# Fitting a helical minibinder to a clostridial UPF0102 protein

The site on UPF0102 protein GXZ23_05995, from Clostridia, posed a problem of mixed chemistry. Its hydrophobic side chains lay among lysines, arginines and glutamates, so a binder had to cover nonpolar surface while leaving the nearby charges with either a partner or access to water.

Target sequence: MKFTQTQKIGSYGEVLAARHLRVKGYEILSANFRTSAGEIDIIAEIDGIICFVEVKSRQAGQMFSPGEAVDIDKENRIKITASHFLAKEKINNDIRFDIIEVVFENDRKFSLNHIEGAF

Starting minibinder, 71 residues: QDDFLSPEDFLKLLRQLAIFFIQKNKDSPKLDEIVYAIFDFIDEISESGEDLTFSEAKERLEKKVDDVLKQ

Here is the predicted structure of the unmutated complex.
């Protein structure tokens, strides 16, 4: 079983995001929730707020493309996918959409930025 | 007997399992060691090119996590 570098750093980033959320007191409700509309990396809860979390991982020294800074189509797919989760679980809680950015210098050295209410 | 999964599907299940261990062990003083054991396991599988069923990988990762917790 061989994984690409992109698959590996994406997986490392999601695991680190989950760790960050747990350390901050979030309960993780779902990982990689997927429908025909899209996928949400992590769904978590804190203080009665359901948070739909997108994890973005990259290597240090890579530049973000301008399109990655504003991706309305992906945000809309996340929102549609979130509505499916809320309907499935019959949830009427307040909701929030977050981004967690993880930047790797190497496999074991990283920085993490949690942007609450990013969209 | 499990079927073999695509690398993409295998990693998704492995990420879900990894996140389960992080959820379960949030208060452990060894949480970071668990995280790095997960990373080492992913690297090990990828570098070896070994084909595993998910059940085999789950058993091996469970043992790695258990070993971390016992140390």
């Amino acid at each position: 079983m061989k994984f690409t570098q992109t698959q590996k750093i994406g997986s490392y980033g999601e695991v680190l995001a989950a760790r960050h959320l747990r350390v901050k007191g979030y309960e993780i409700l779902s990982a990689n929730f997927r429908t025909s509309a899209g996928e949400i990396d992590i769904i978590a809860e804190i203080d009665g707020i359901i948070c739909f979390v997108e994890v973005k991982s990259r290597q240090a020294g890579q530049m973000f493309s301008p399109g990655e800074a504003v991706d309305i189509d992906k945000e809309n797919r996340i929102k549609i996918t979130a509505s499916h989760f809320l309907a499935k679980e019959k949830i009427n809680n307040d909701i929030r959409f977050d981004i967690i950015e993880v930047v790797f210098e190497n496999d074991r050295k990283f920085s993490l930025n949690h942007i609450e209410g990013a969209f | 007997q499990d079927d073999f999964l695509s690398p993409e599907d295998f990693l998704k299940l492995l990420r879900q399992l990894a996140i389960f261990f992080i959820q379960k062990n949030k208060d452990s003083p060894k949480l970071d060691e668990i995280v790095y054991a997960i990373f080492d396991f992913i690297d090990e599988i990828s570098e070896s090119g070994e084909d595993l069923t998910f059940s085999e990988a789950k058993e091996r990762l469970e043992k790695k996590v258990d070993d971390v917790l016992k140390q």

Every structure and binding outcome described here came from computational prediction rather than measurement.

The binder's first helix ran from the target's Met1 and Phe3 to its Arg22 and Ile28. The second lay along target Tyr12, Val15 and Arg19, and the following loop returned to Met1. Each candidate carried replacements in the binder and was compared with the baseline, the best design up to that point.

## The first helix and its surroundings

The first candidate changed phenylalanine 10 to threonine, isoleucine 19 to methionine, glutamate 50 to aspartate and leucine 52 to alanine, and was predicted to destabilize the complex greatly. Phe10 had covered target Met1 and Phe3, whereas threonine reached only Met1. Met19 gave up target Ile28 and met target Glu14 and Ile42, while the loop replacements left their contacts unchanged. Lost aromatic packing may have mattered, but no replacement was isolated.

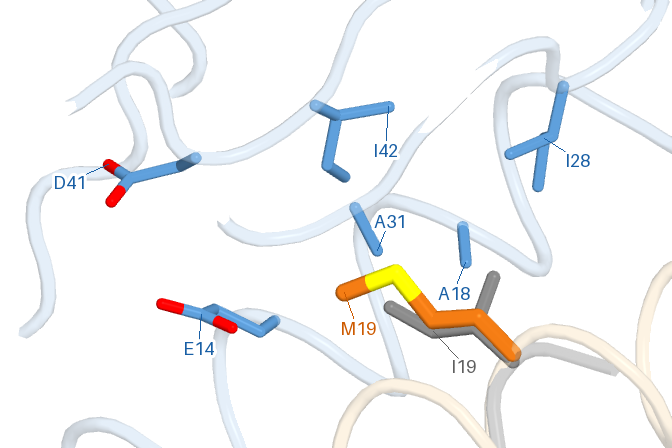
Isoleucine 19 to methionine, with the old side chain gray, the new one orange and target residues, including Ala18, Ile28 and Ala31, blue. Here and below, any dashes link polar atoms that lie close in one sampled model; the text goes by what most predictions agree on, which may be fewer bonds.

Changing lysine 12 to arginine was predicted to stabilize the complex. Both residues formed a salt bridge with target Glu39 near the like charge of Arg34, but arginine also rested against Arg34 and hydrogen-bonded to the backbone of target Asn32. Its broad guanidinium group, rich in hydrogen-bond donors, may have suited this polar patch. Arg12 was carried forward into the new baseline.

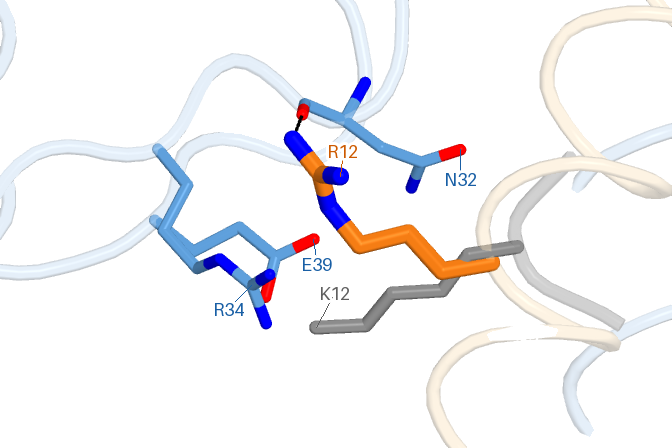
Lysine 12 to arginine, beside target Asn32, Arg34 and Glu39.

Isoleucine 19 to valine left predicted stability about the same, so isoleucine stayed. The shorter branch lost target Ile42 but still met Ala18, Ile28 and Ala31, which apparently sufficed.

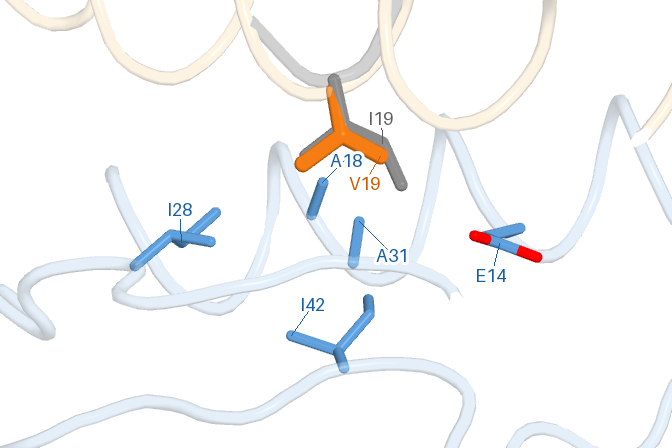
Isoleucine 19 to valine, among target Ala18, Ile28, Ala31 and Ile42.

## Polar contacts along the target helix

A candidate combining aspartate 9 to glutamate, glutamine 23 to lysine, valine 35 to methionine and isoleucine 45 to methionine was expected to be a much weaker binder. Gln23 had hydrogen-bonded to target Arg22, Glu27 and the Ile28 backbone, but Lys23 kept only the hydrogen bond from its own backbone to Arg22. An amide both donates and accepts, whereas lysine's amine only donates, which may explain part of the loss. Met45 also largely withdrew from target Met1 and Phe3.

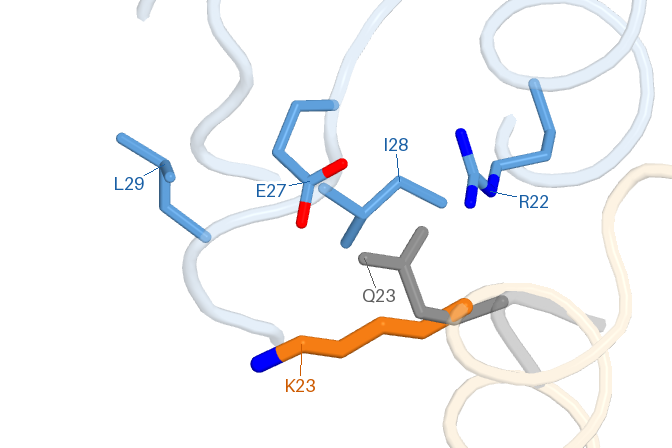
Glutamine 23 to lysine, near target Arg22, Glu27 and Ile28.

Proline 7 to arginine, phenylalanine 10 to tyrosine, arginine 15 to histidine and aspartate 40 to asparagine were together predicted to destabilize the complex severely. His15 hydrogen-bonded to target Ser11 and Glu14, but this shorter, mostly neutral residue lacked arginine's salt bridge to Glu14 and its bond to the Gln7 backbone. Arg7 traded contact with target Phe3 for a bond to the Lys2 backbone, while Tyr10 preserved phenylalanine's contacts. The missing charge pair was one plausible cause.

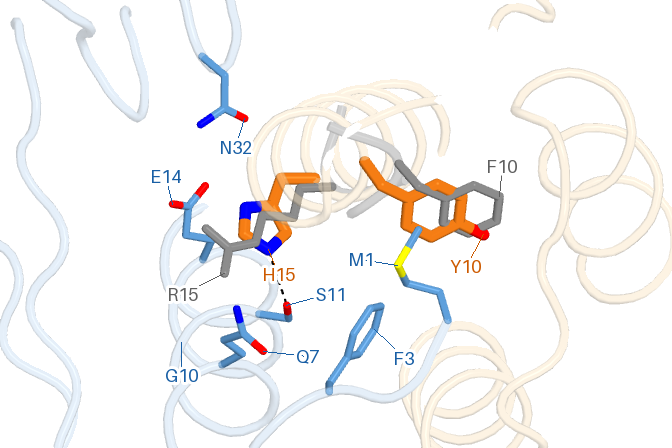
Arginine 15 to histidine and phenylalanine 10 to tyrosine, with target Met1, Phe3, Ser11 and Glu14.

With leucine 31 changed to valine, the design was expected to be a weaker binder. Either side chain lay against target Arg19, and small gains and losses elsewhere offered no clear explanation.

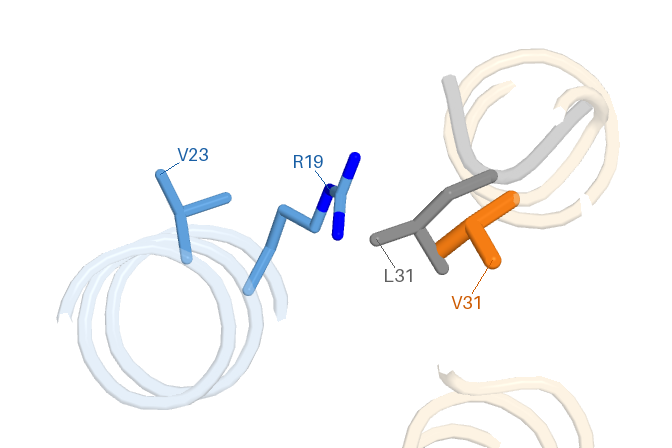
Leucine 31 to valine, beside target Arg19 and Val23.

The next candidate changed glutamine 23 to asparagine, valine 35 to alanine, isoleucine 38 to threonine and serine 46 to aspartate, and was expected to be a stronger binder. Asn23 preserved glutamine's whole network with a shorter amide. Asp46 retained serine's contacts with target Phe3 and added a salt bridge to Lys8 and a bond from its own backbone to Lys2. Ala35 and Thr38 drew back from target Val15, which binder Ala18 now met. An acid beside the target's lysines plausibly helped, although the credit could not be divided. All four replacements joined Arg12 in the baseline.

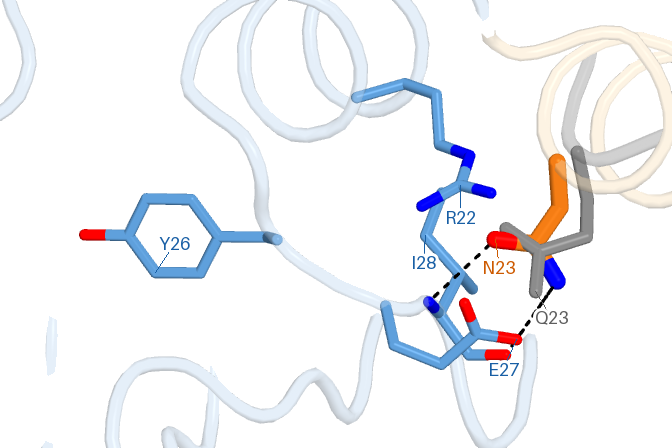
Glutamine 23 to asparagine, with target Arg22, Glu27 and Ile28.

## The rim of the site

Glutamine 16 to asparagine made no appreciable difference to predicted stability and was not kept. The residue's hydrogen bond moved from the backbone of target Ala31 to Asn32. Binder Arg12 meanwhile lost its links to target Asn32 and Glu39, suggesting that neither was indispensable.

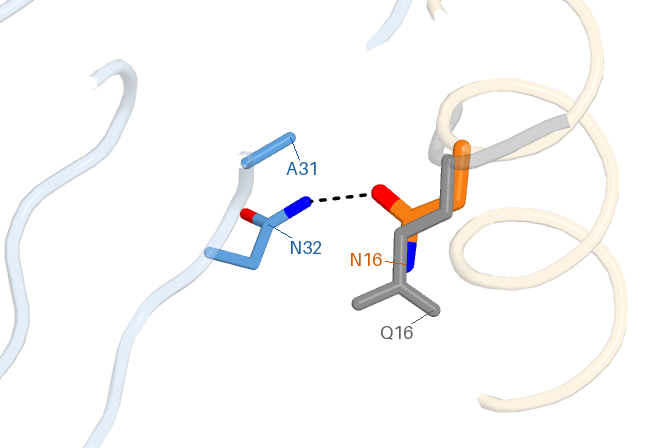
Glutamine 16 to asparagine, beside target Ala31 and Asn32.

Changing proline 7 to tryptophan was predicted to destabilize the complex. The indole kept proline's contact with target Phe3 and added Lys2. However, binder Phe10 lost target Met1, binder Ile45 lost target Phe3, and binder Asp46 lost its backbone bond to Lys2. The bulky ring may have disturbed the fit around the target's N-terminus.

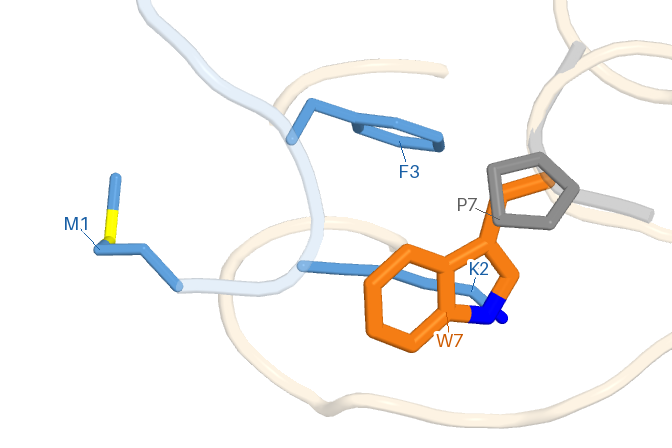
Proline 7 to tryptophan, next to target Met1, Lys2 and Phe3.

Expected binding was essentially unchanged by glutamate 47 to glutamine, and the baseline stood. Both residues only grazed target Lys2, so the charge probably contributed little.

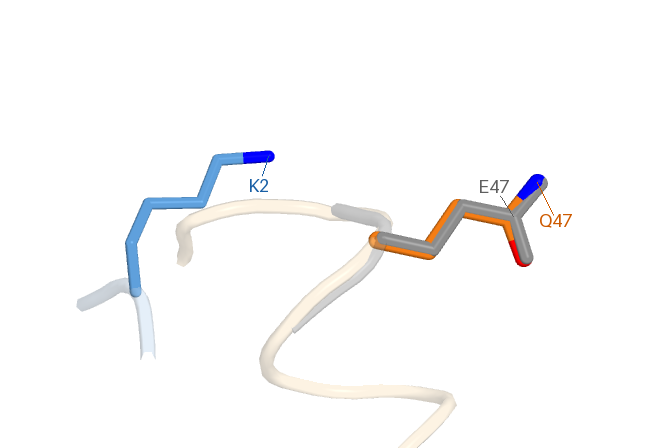
Glutamate 47 to glutamine, near target Lys2.

Tyrosine 36 to tryptophan was predicted neither to stabilize nor to destabilize the complex. The ring's contact shifted from target Arg108 to Phe110, apparently an even exchange, and tyrosine remained.

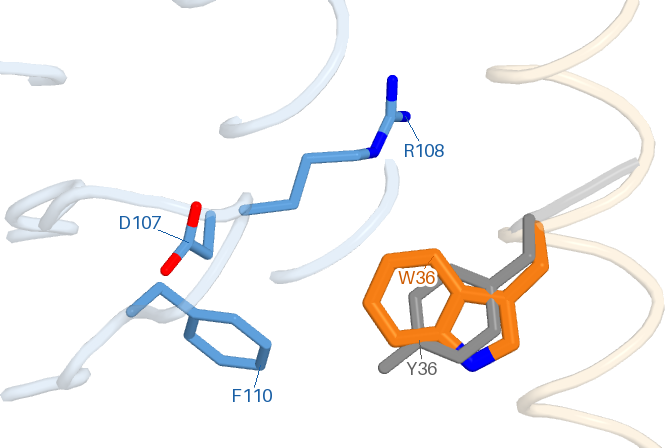
Tyrosine 36 to tryptophan, with target Asp107, Arg108 and Phe110.

## Around target Arg19 and Arg22

Combining glutamate 8 to glutamine, leucine 31 to glutamine, aspartate 32 to tyrosine and alanine 35 to tyrosine gave a candidate expected to bind far more weakly. Asp32's salt bridge to target Arg19 gave way to a hydrogen bond and packing from Tyr32, and Gln31 loosened leucine's contact with target Arg22. Tyr35 reached target Val15, Leu16 and Arg19, where alanine had made little contact. Lost charge pairing or excess bulk could each have contributed.

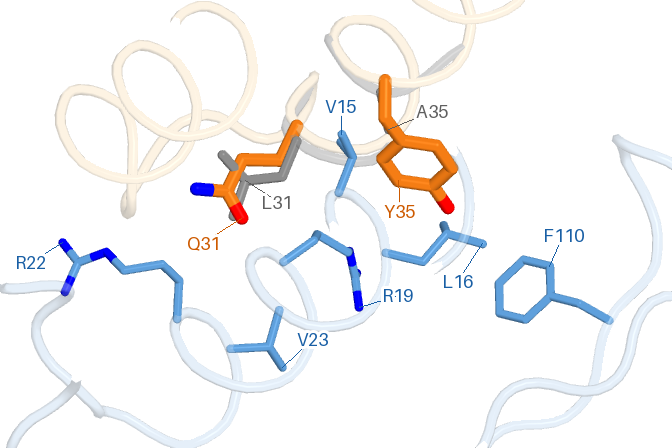
Alanine 35 to tyrosine and leucine 31 to glutamine, facing target Val15, Leu16, Arg19 and Arg22.

Glutamate 8 to aspartate, alanine 18 to isoleucine, isoleucine 22 to tyrosine and lysine 26 to tyrosine were jointly predicted to destabilize the complex markedly. Asp8 gained a hydrogen bond to target Gln7, Tyr22 added contact with target Val15 and Ala18, and Tyr26 removed a like charge beside target Arg22. Yet binder Asn23 lost its packing and backbone bond with Arg22, so its larger neighbours may have displaced it.

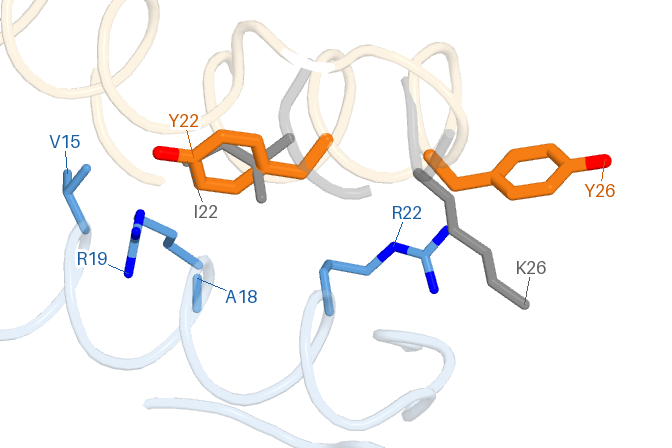
Isoleucine 22 to tyrosine and lysine 26 to tyrosine, along target Val15, Ala18, Arg19 and Arg22.

## From the target's N-terminus across its helix

Changing glutamate 50 to isoleucine left expected binding about level, and it was not adopted. The hydrogen bond to target Met1 joined backbone to backbone, which probably explains why it survived such a different side chain.

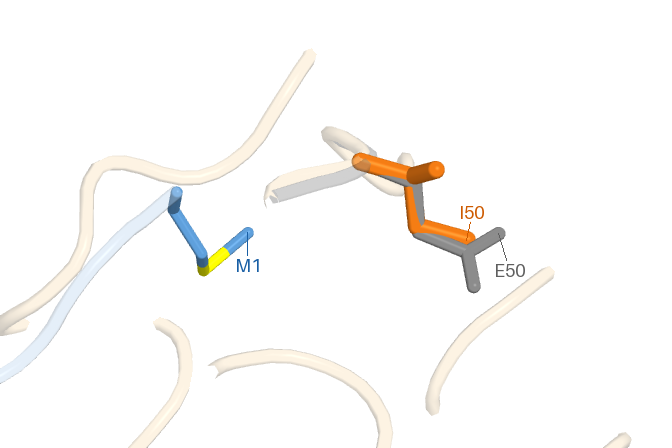
Glutamate 50 to isoleucine, beside target Met1.

A candidate with glutamate 8 to tryptophan, aspartate 43 to tryptophan, glutamate 47 to alanine and glycine 49 to lysine was expected to be a weaker binder. Trp43 replaced a like-charge approach to target Asp107 with a hydrogen bond, but surrendered aspartate's salt bridge to Lys8 and bond to Tyr12. Binder Phe39 also shifted from target Val15 and Leu16 toward Asp107 and Arg108, possibly leaving hydrophobic surface poorly covered. Lys49 kept the backbone bond to target Met1.

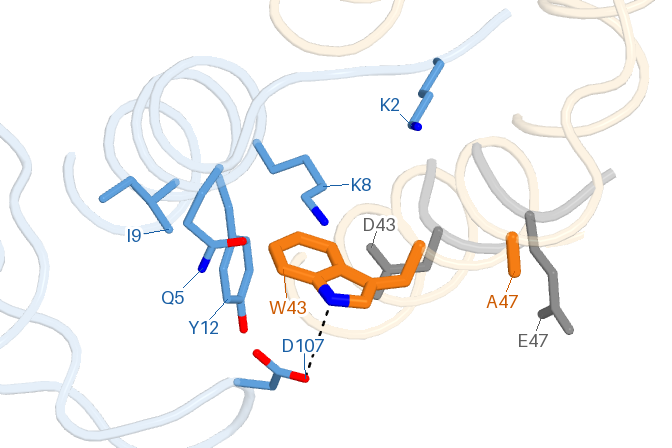
Aspartate 43 to tryptophan and glutamate 47 to alanine, with target Lys2, Lys8, Tyr12 and Asp107.

Leucine 11 to arginine, asparagine 23 to tyrosine, alanine 35 to leucine and phenylalanine 39 to methionine were together predicted to destabilize the complex greatly. Tyr23 lost the amide's entire hydrogen-bond network. Arg11 gained a salt bridge to target Glu14 but abandoned Phe3, and Met39 left target Val15 and Leu16, which Leu35 now covered. The loss at position 23 echoed the lysine candidate, though again other replacements could have shared the blame.

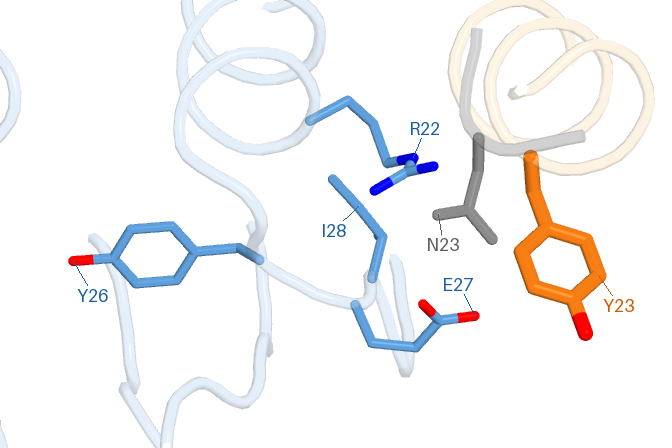
Asparagine 23 to tyrosine, near target Arg22, Glu27 and Ile28.

## The interface as a whole

The best design carried lysine 12 to arginine, glutamine 23 to asparagine, valine 35 to alanine, isoleucine 38 to threonine and serine 46 to aspartate. Its interface was modelled with confidence, and it was expected to be a stronger binder than the start.

Final sequence: QDDFLSPEDFLRLLRQLAIFFINKNKDSPKLDEIAYATFDFIDEIDESGEDLTFSEAKERLEKKVDDVLKQ

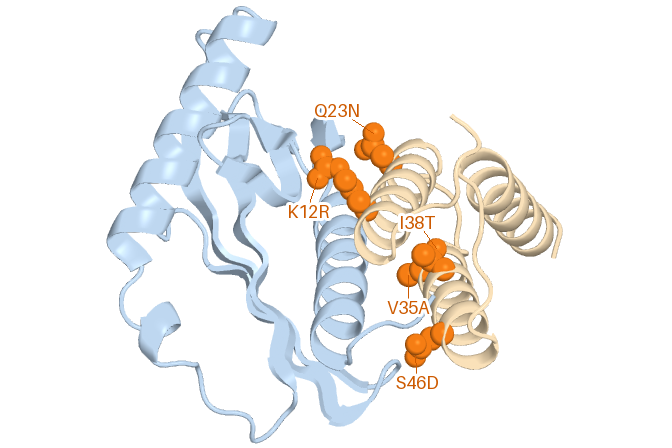
The final complex, with the target pale blue, the binder pale orange and side chains that differ from the start as orange spheres.

The predictions favored a closely fitted hydrophobic surface: binder Pro7, Phe10, Leu11 and Ile45 around target Phe3, isoleucine or valine at position 19 against target Ile28, and binder Phe39 over target Tyr12, Val15 and Leu16. Around it they favored arginines at binder positions 12 and 15 near target glutamates, an amide at 23, and aspartates at 32, 43 and 46 facing target Arg19 and Lys8. Only Arg12 was an isolated gain, and most other preferences were inferred from grouped replacements.

Binder positions 16, 36, 47 and 50 tolerated the single replacements tried. The predictions disfavored tryptophan at 7, valine at 31, and combinations that removed the amide at 23, broke the charge pairs at 15, 32 or 43, or set large rings against the target helix, even when those rings added contact.